The target was a bacterial acyl-CoA thioesterase of the YbgC/FadM family, and the binder was a nanobody (VHH).

Target sequence: MQIRVYYEDTDTGGIVYHSNYLNFCERARSETFFQKGLSPDMPTGGFVVKKIIANYLKPAKLGDLLDVKSSLKQIKAASFILIQSVYKDDIKLFEAEIILAYINREGHPQKIEDELKEIIVSLFDG

Starting nanobody: EVQLVESGGGLVEAGGSLRLSCVASGLTSSLKVMAWFRQVPGQEREFVSHINTGDGSTYYADSVKGRFTISRDNAKNAMYLQMNELKPDDTAVYYCAAARFIFLRATGPIAYPFWGQGTQVTVSS

Here is the predicted structure of the unmutated complex.
Amino acid sequence: MQIRVYYEDTDTGGIVYHSNYLNFCERARSETFFQKGLSPDMPTGGFVVKKIIANYLKPAKLGDLLDVKSSLKQIKAASFILIQSVYKDDIKLFEAEIILAYINREGHPQKIEDELKEIIVSLFDG
Amino acid sequence: EVQLVESGGGLVEAGGSLRLSCVASGLTSSLKVMAWFRQVPGQEREFVSHINTGDGSTYYADSVKGRFTISRDNAKNAMYLQMNELKPDDTAVYYCAAARFIFLRATGPIAYPFWGQGTQVTVSS
């Protein structure tokens, strides 16, 4: 997924503020769902970010055209793990391991149905 | 296992009405959503409508909104599609689909693991 860096994404020095890389990663996850006629919103519960391990490698600047790449690392019984990376051209600027927990409406972990695991693979195992 | 069987298809003149039925059998208590899709030969399946089996909320494709009504009967494990003001462009094989989870306003076939065999609807001009 490509993202243009706009003024709102940067600090006063014109460099992307560190938290906005996570917003870019969220947009990429959501767009993966939308492109398949899905929505990340699941009324009976759904996936929430449980943990992020982020590495900030090089800064992005106002006007940069970024490419956000997502890959499936692992599916567990009640969660799955993505590696999401942000590139400018072939240069990696940011990488995060993102753990998404599958929860019910009460906020408790629930088992990912086998059919739902197959959808997650289809979306992110590319 | 979940099995879905459609019925009620047929030939109708433009402006007419049909009511489609889908009966679910097997492990149906776990179903969270049921849907109608349609397909013209050589084209991808097109979303028509879905219904939440819990709260009864509905969602429609723009092309059928106001003309089609989805409903369900939980006691019979049945879903219905009332199709009014039918147009030649509504001619397709109509499929019942279902899932054990809901993606809000999902229109992609990937959202629905369980499918019926389809029923033909033909609208003549």
């Amino acid at each position: 997924m490509q993202i243009r860096v706009y003024y709102e994404d940067t600090d006063t020095g014109g460099i992307v503020y560190h938290s906005n890389y996570l917003n870019f990663c969220e947009r990429a996850r959501s767009e993966t769902f939308f492109q398949k006629g899905l929505s990340p919103d699941m009324p009976t519960g759904g996936f929430v970010v449980k943990k992020i391990i982020a590495n900030y490698l090089k800064p992005a600047k106002l006007g940069d055209l970024l490419d956000v790449k997502s890959s499936l690392k692992q599916i567990k019984a009640a969660s799955f793990i993505l590696i999401q990376s942000v590139y400018k051209d072939d240069i990696k600027l940011f990488e995060a391991e993102i753990i998404l927990a599958y929860i019910n409406r009460e906020g408790h972990p629930q088992k990912i149905e086998d059919e739902l695991k197959e959808i997650i693979v289809s979306l992110f195992d590319g | 296992e979940v099995q879905l069987v459609e019925s009620g298809g047929g030939l109708v003149e433009a402006g007419g009405s049909l009511r489609l039925s889908c009966v679910a059998s097997g492990l149906t208590s776990s179903l969270k959503v049921m849907a109608w899709f349609r397909q013209v030969p050589g084209q991808e399946r097109e979303f028509v409508s879905h219904i939440n089996t819990g709260d009864g909320s509905t969602y429609y494709a723009d092309s059928v909104k106001g003309r089609f009504t989805i409903s369900r009967d939980n006691a019979k494990n049945a879903m219905y599609l009332q199709m009014n003001e039918l147009k030649p462009d509504d001619t397709a094989v109509y499929y019942c689909a279902a899932a054990r989870f809901i993606f809000l306003r999902a229109t992609g076939p990937i959202a629905y693991p369980f499918w019926g065999q389809g029923t033909q609807v033909t609208v003549s001009s």

The site consisted mainly of the target's Gly37–Thr44 loop and nearby helical residues, including Phe33, Glu115, Leu116, Ile119 and Leu123. The nanobody met it through CDR3. Numbering is sequential along each chain and follows no antibody scheme.

All structures and outcomes were computed, with no experimental confirmation. Each round compared one nanobody substitution with the reference, the best design up to that point.

## Round 1: Phe101Tyr

A quick pass on Phe101Tyr predicted weaker binding. Phe101 had rested against the target's Met42, Glu113, Glu115, Leu116 and Ile119, whereas the variant could not be placed reliably. Tyrosine adds only a hydroxyl, so the ring's tip may have had little spare room. The starting design remained the reference.

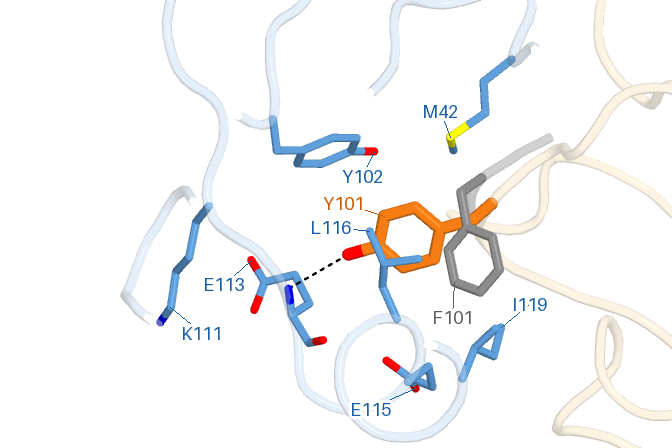
Phe101Tyr near target Met42, Glu115 and Leu116, with the old side chain gray, the new one orange and target residues blue. Each close-up shows one of several predicted models, with close polar atoms joined by dashes; a bond that most other predictions lack is treated as absent in the text.

## Round 2: Leu104Phe

The Leu104Phe variant's predicted grip was tighter than before. Leu104 had touched the target's Asp41 and Pro43 and shared a backbone hydrogen bond with Asp41. Phenylalanine lost that bond but kept both neighbours and also reached Met42. Its broader face probably covered this partly nonpolar loop better. The substitution was carried forward.

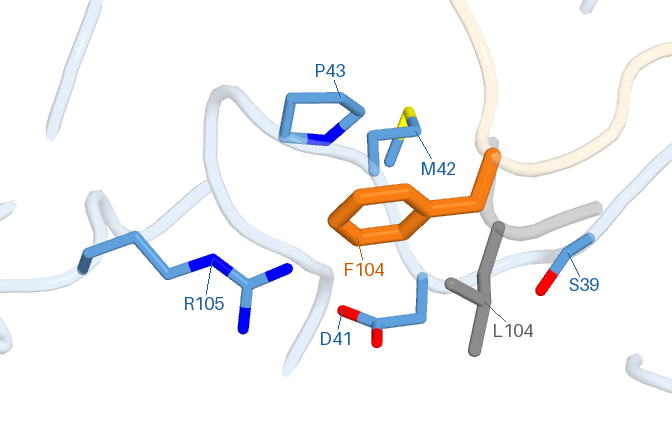
Leu104Phe beside target Asp41, Met42 and Pro43.

## Round 3: Phe101Tyr with Phe104

When Phe101Tyr was repeated on the new reference, the modelled interaction was greatly weakened. Phenylalanine had contacted the target's Met42, Glu113, Glu115 and Leu116, and tyrosine again yielded no dependable pose. The change at 104 had not made the hydroxyl acceptable, and Phe101 stayed.

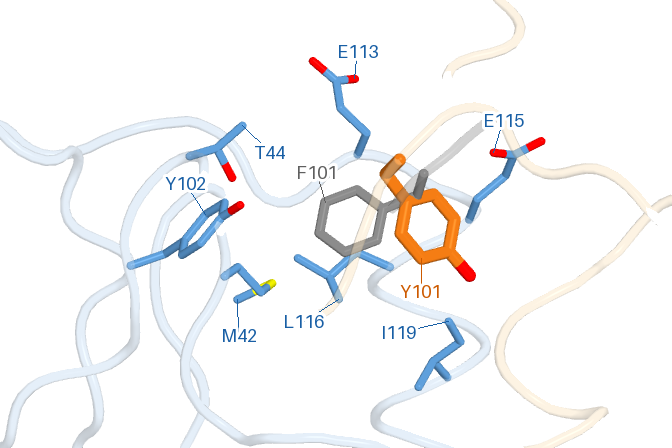
Phe101Tyr among target Met42, Glu113, Glu115 and Leu116.

## Round 4: Ala111Ile

Ala111Ile was predicted to hurt binding badly. Alanine had only grazed the target's Leu38 and Ile119, and with isoleucine the complex became uncertain. Light contact need not mean free space: the branched side chain may have crowded the target or CDR3 itself. Ala111 was retained.

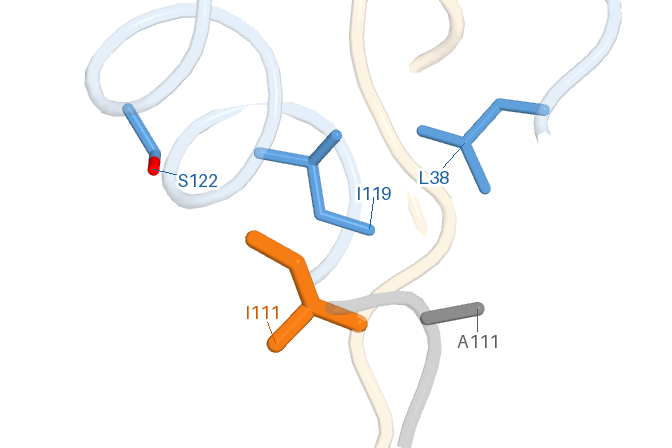
Ala111Ile laid onto the reference pose, near target Leu38, Ile119 and Ser122.

## Round 5: Thr107Ile

The Thr107Ile variant held the target more tightly in the prediction. Isoleucine kept threonine's backbone hydrogen bond to target Gly37 and also lay against that glycine, whose lack of a side chain allows close approach.

Elsewhere, the nanobody's Arg100 and Phe101 gained backbone hydrogen bonds to target Glu115, and Phe104 recovered the bond to target Asp41. The added packing may have settled the whole loop. This variant became the reference.

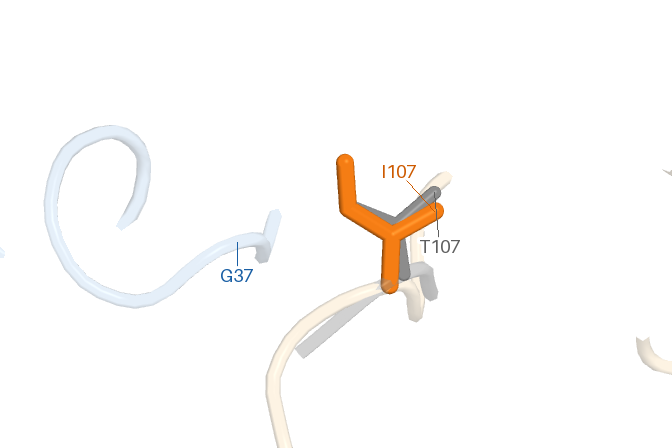
Thr107Ile next to target Gly37.

## Round 6: Phe101Asn

In the Phe101Asn variant, the computed interaction was much weaker. Phenylalanine's contacts with the target's Met42, Glu113, Glu115 and Leu116 gave way to an unreliable pose. A short, polar amide probably could not replace the ring's packing surface. The reference was unchanged.

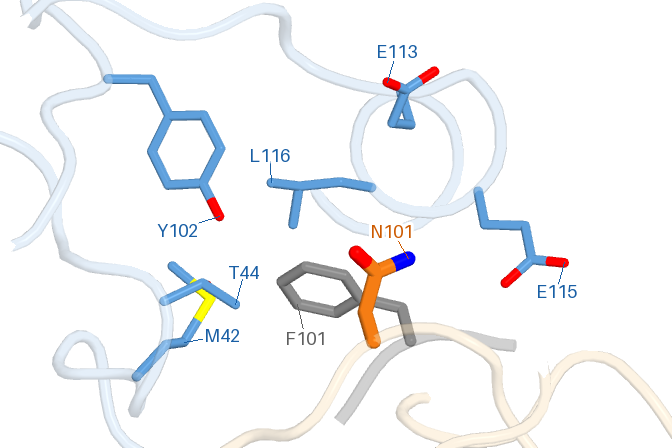
Phe101Asn with target Met42, Glu113, Glu115 and Leu116.

## Round 7: Phe101His

On a quick pass, Phe101His was predicted to be roughly binding-neutral. Histidine lost the contact with target Glu113 but kept Met42, Glu115 and Leu116, along with the backbone hydrogen bond to Glu115. Taken with tyrosine and asparagine, this suggested that the position suited a flat ring no longer than phenylalanine's and tolerated some polarity. With no clear gain, Phe101 stayed.

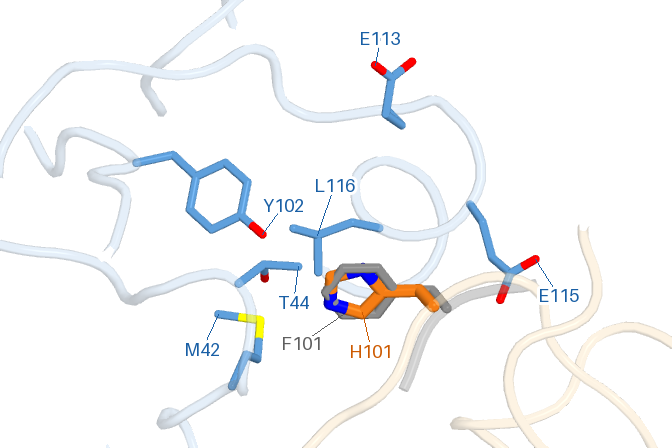
Phe101His beside target Met42, Glu115 and Leu116.

## Round 8: Ile110Arg

The Ile110Arg variant's modelled grip was far looser. Isoleucine had sat against the target's Leu38, Ser122 and Leu123, while arginine produced no trustworthy arrangement. A long, charged side chain was probably a poor match for the two leucines. The substitution was dropped.

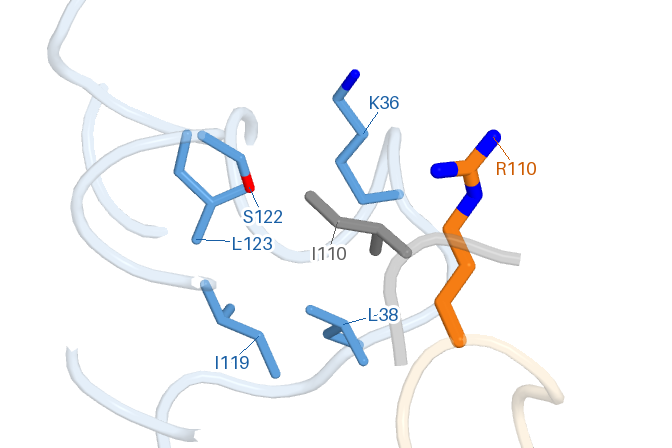
Ile110Arg near target Leu38, Ser122 and Leu123.

## Round 9: Arg100Asp

With Arg100Asp, the predicted interaction was severely weakened. Arg100 had made a backbone hydrogen bond to target Glu115 in the reference, and a salt bridge with it in the starting design. The variant's placement was unresolved, but repulsion between aspartate and that glutamate was a plausible cause. Arg100 was kept.

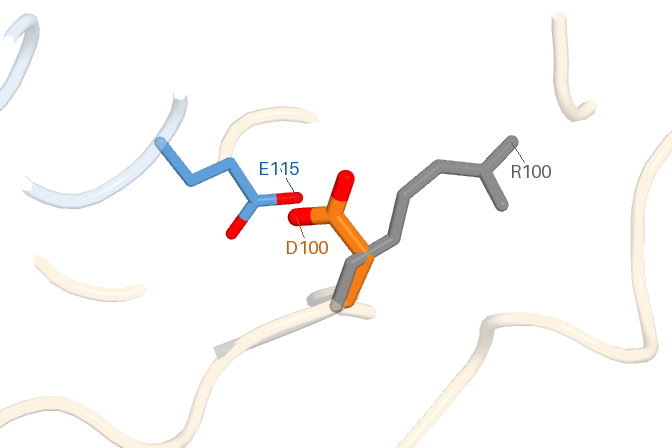
Arg100Asp overlaid on the reference pose, with target Glu115.

## Round 10: Phe103Asn

Phe103Asn seemed, by computation, to hurt binding greatly. Phe103 had bridged the target's loop and helices, touching Phe33, Leu38, Met42, Leu116 and Ile119. No convincing complex emerged with asparagine, which was likely too small and polar for this hydrophobic cluster. The reference stood.

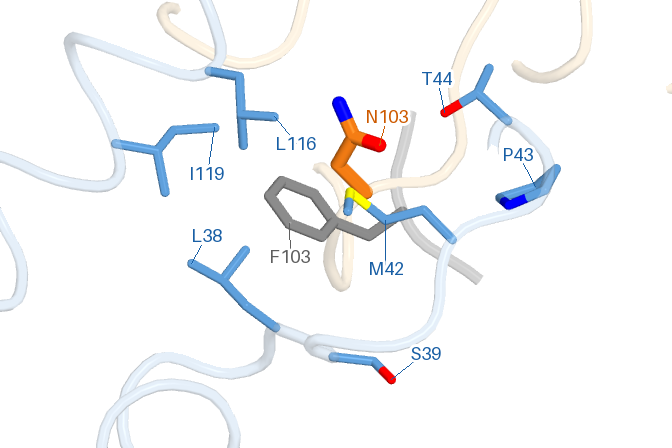
Phe103Asn among target Leu38, Met42, Leu116 and Ile119.

## Round 11: Phe103Ser

The Phe103Ser variant's expected hold was much looser than the reference's. Serine, like asparagine, left the pose in doubt, and would presumably have vacated most of the space the ring had filled. Since both replacements were small and polar, the effects of size and polarity could not be separated. Phe103 remained.

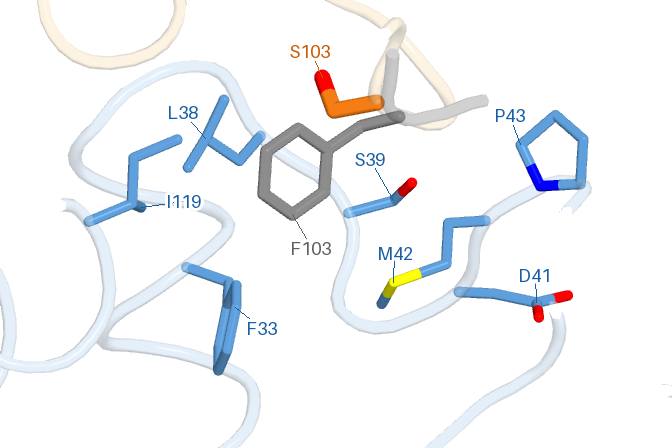
Phe103Ser laid onto the reference pose, near target Phe33, Leu38, Met42 and Ile119.

## Round 12: Gly108Leu

In the Gly108Leu variant, the modelled interaction was sharply weakened. Leucine touched target Gly37 but lost glycine's backbone hydrogen bond to it. The nanobody's Arg100 and Phe101 also lost their bonds to target Glu115, and Phe104 came away from target Met42. Adding a side chain apparently shifted the loop, so Gly108 stayed.

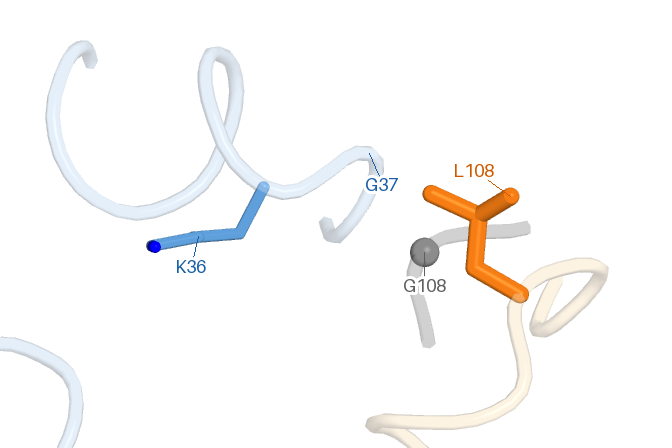
Gly108Leu beside target Lys36 and Gly37.

## Round 13: Gly108Tyr

A quick pass on Gly108Tyr predicted a large loss of binding. Where glycine had paired with the backbone of target Gly37, tyrosine gave no well-defined complex. The two bulky replacements suggested a need for glycine's small size or backbone flexibility. The substitution was discarded.

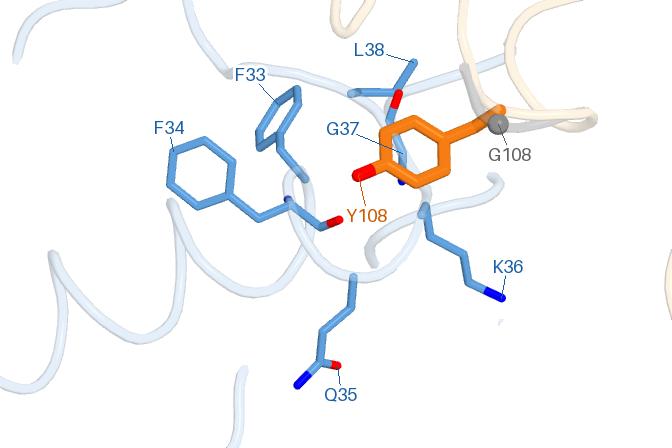
Gly108Tyr overlaid on the reference pose, near target Lys36, Gly37 and Leu38.

## Round 14: Arg105Leu

The Arg105Leu variant's predicted grip was about as tight as before. Like the nanobody's arginine, leucine lay against the target's Leu38 and Ser39 and made backbone hydrogen bonds with Ser39. It added contact with target Gly37, and Phe104 gained a backbone bond to Ser39, without net benefit. This position seemed to work mainly through its backbone. The reference kept arginine.

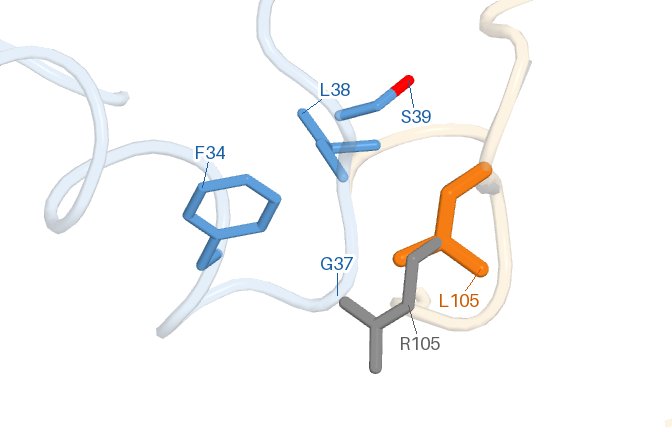
Arg105Leu with target Gly37, Leu38 and Ser39.

## Round 15: Ile102Thr

In the Ile102Thr variant, the computed interaction was strengthened. Threonine, similarly branched but smaller and more polar, touched target Pro43 as isoleucine had. Meanwhile, target Glu115 lost its hydrogen bonds from the nanobody's Arg100 and Phe101 backbones and its contact with nanobody Pro113. These contacts did not explain the gain. The variant became the reference.

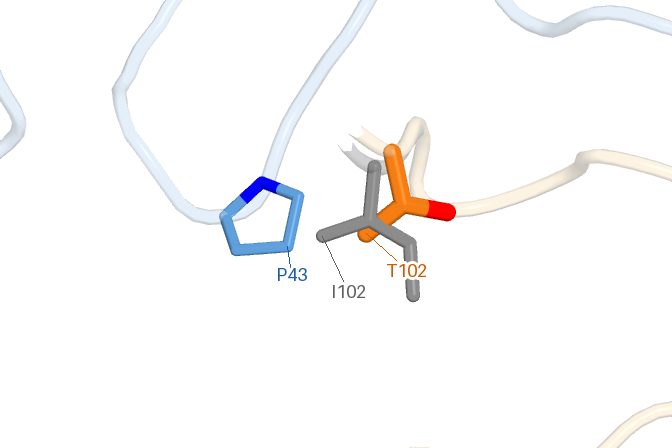
Ile102Thr next to target Pro43.

## The resulting design

The best design combined Leu104Phe, Thr107Ile and Ile102Thr. It was predicted to bind far better than the starting nanobody, and its interface was modelled with confidence.

Final sequence: EVQLVESGGGLVEAGGSLRLSCVASGLTSSLKVMAWFRQVPGQEREFVSHINTGDGSTYYADSVKGRFTISRDNAKNAMYLQMNELKPDDTAVYYCAAARFTFFRAIGPIAYPFWGQGTQVTVSS

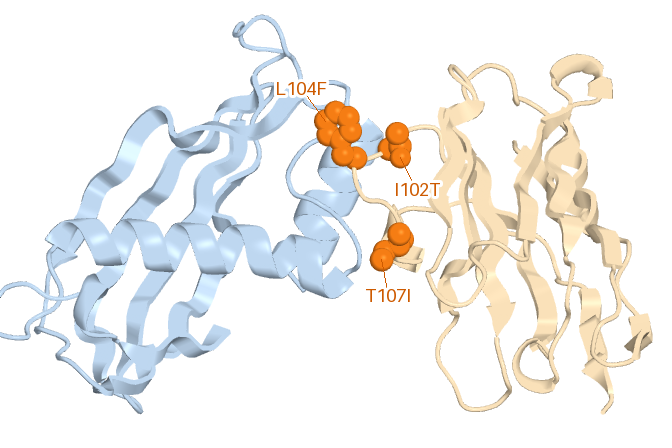
The whole final complex, with the target pale blue, the nanobody pale orange and the substituted side chains as orange spheres.

## What this target wanted

The predictions favored a largely hydrophobic CDR3 face. It rested on Phe103 in the cluster between the target's loop and helices, a compact ring (phenylalanine or histidine) at 101, and Ile110 against the target's Leu38 and Leu123. Along the target loop, the preferred nanobody residues were a broad phenylalanine at 104, a nonpolar isoleucine at 107 and, for unclear reasons, threonine at 102.

Backbone hydrogen bonds to the target's Gly37, Ser39 and Asp41 completed the interface, with glycine favored at nanobody position 108 and either arginine or leucine accepted at 105. The predictions argued against bulk at 108 or 111, small polar residues at 101 or 103, tyrosine at 101, arginine at 110, and aspartate in place of Arg100 beside the target's Glu115.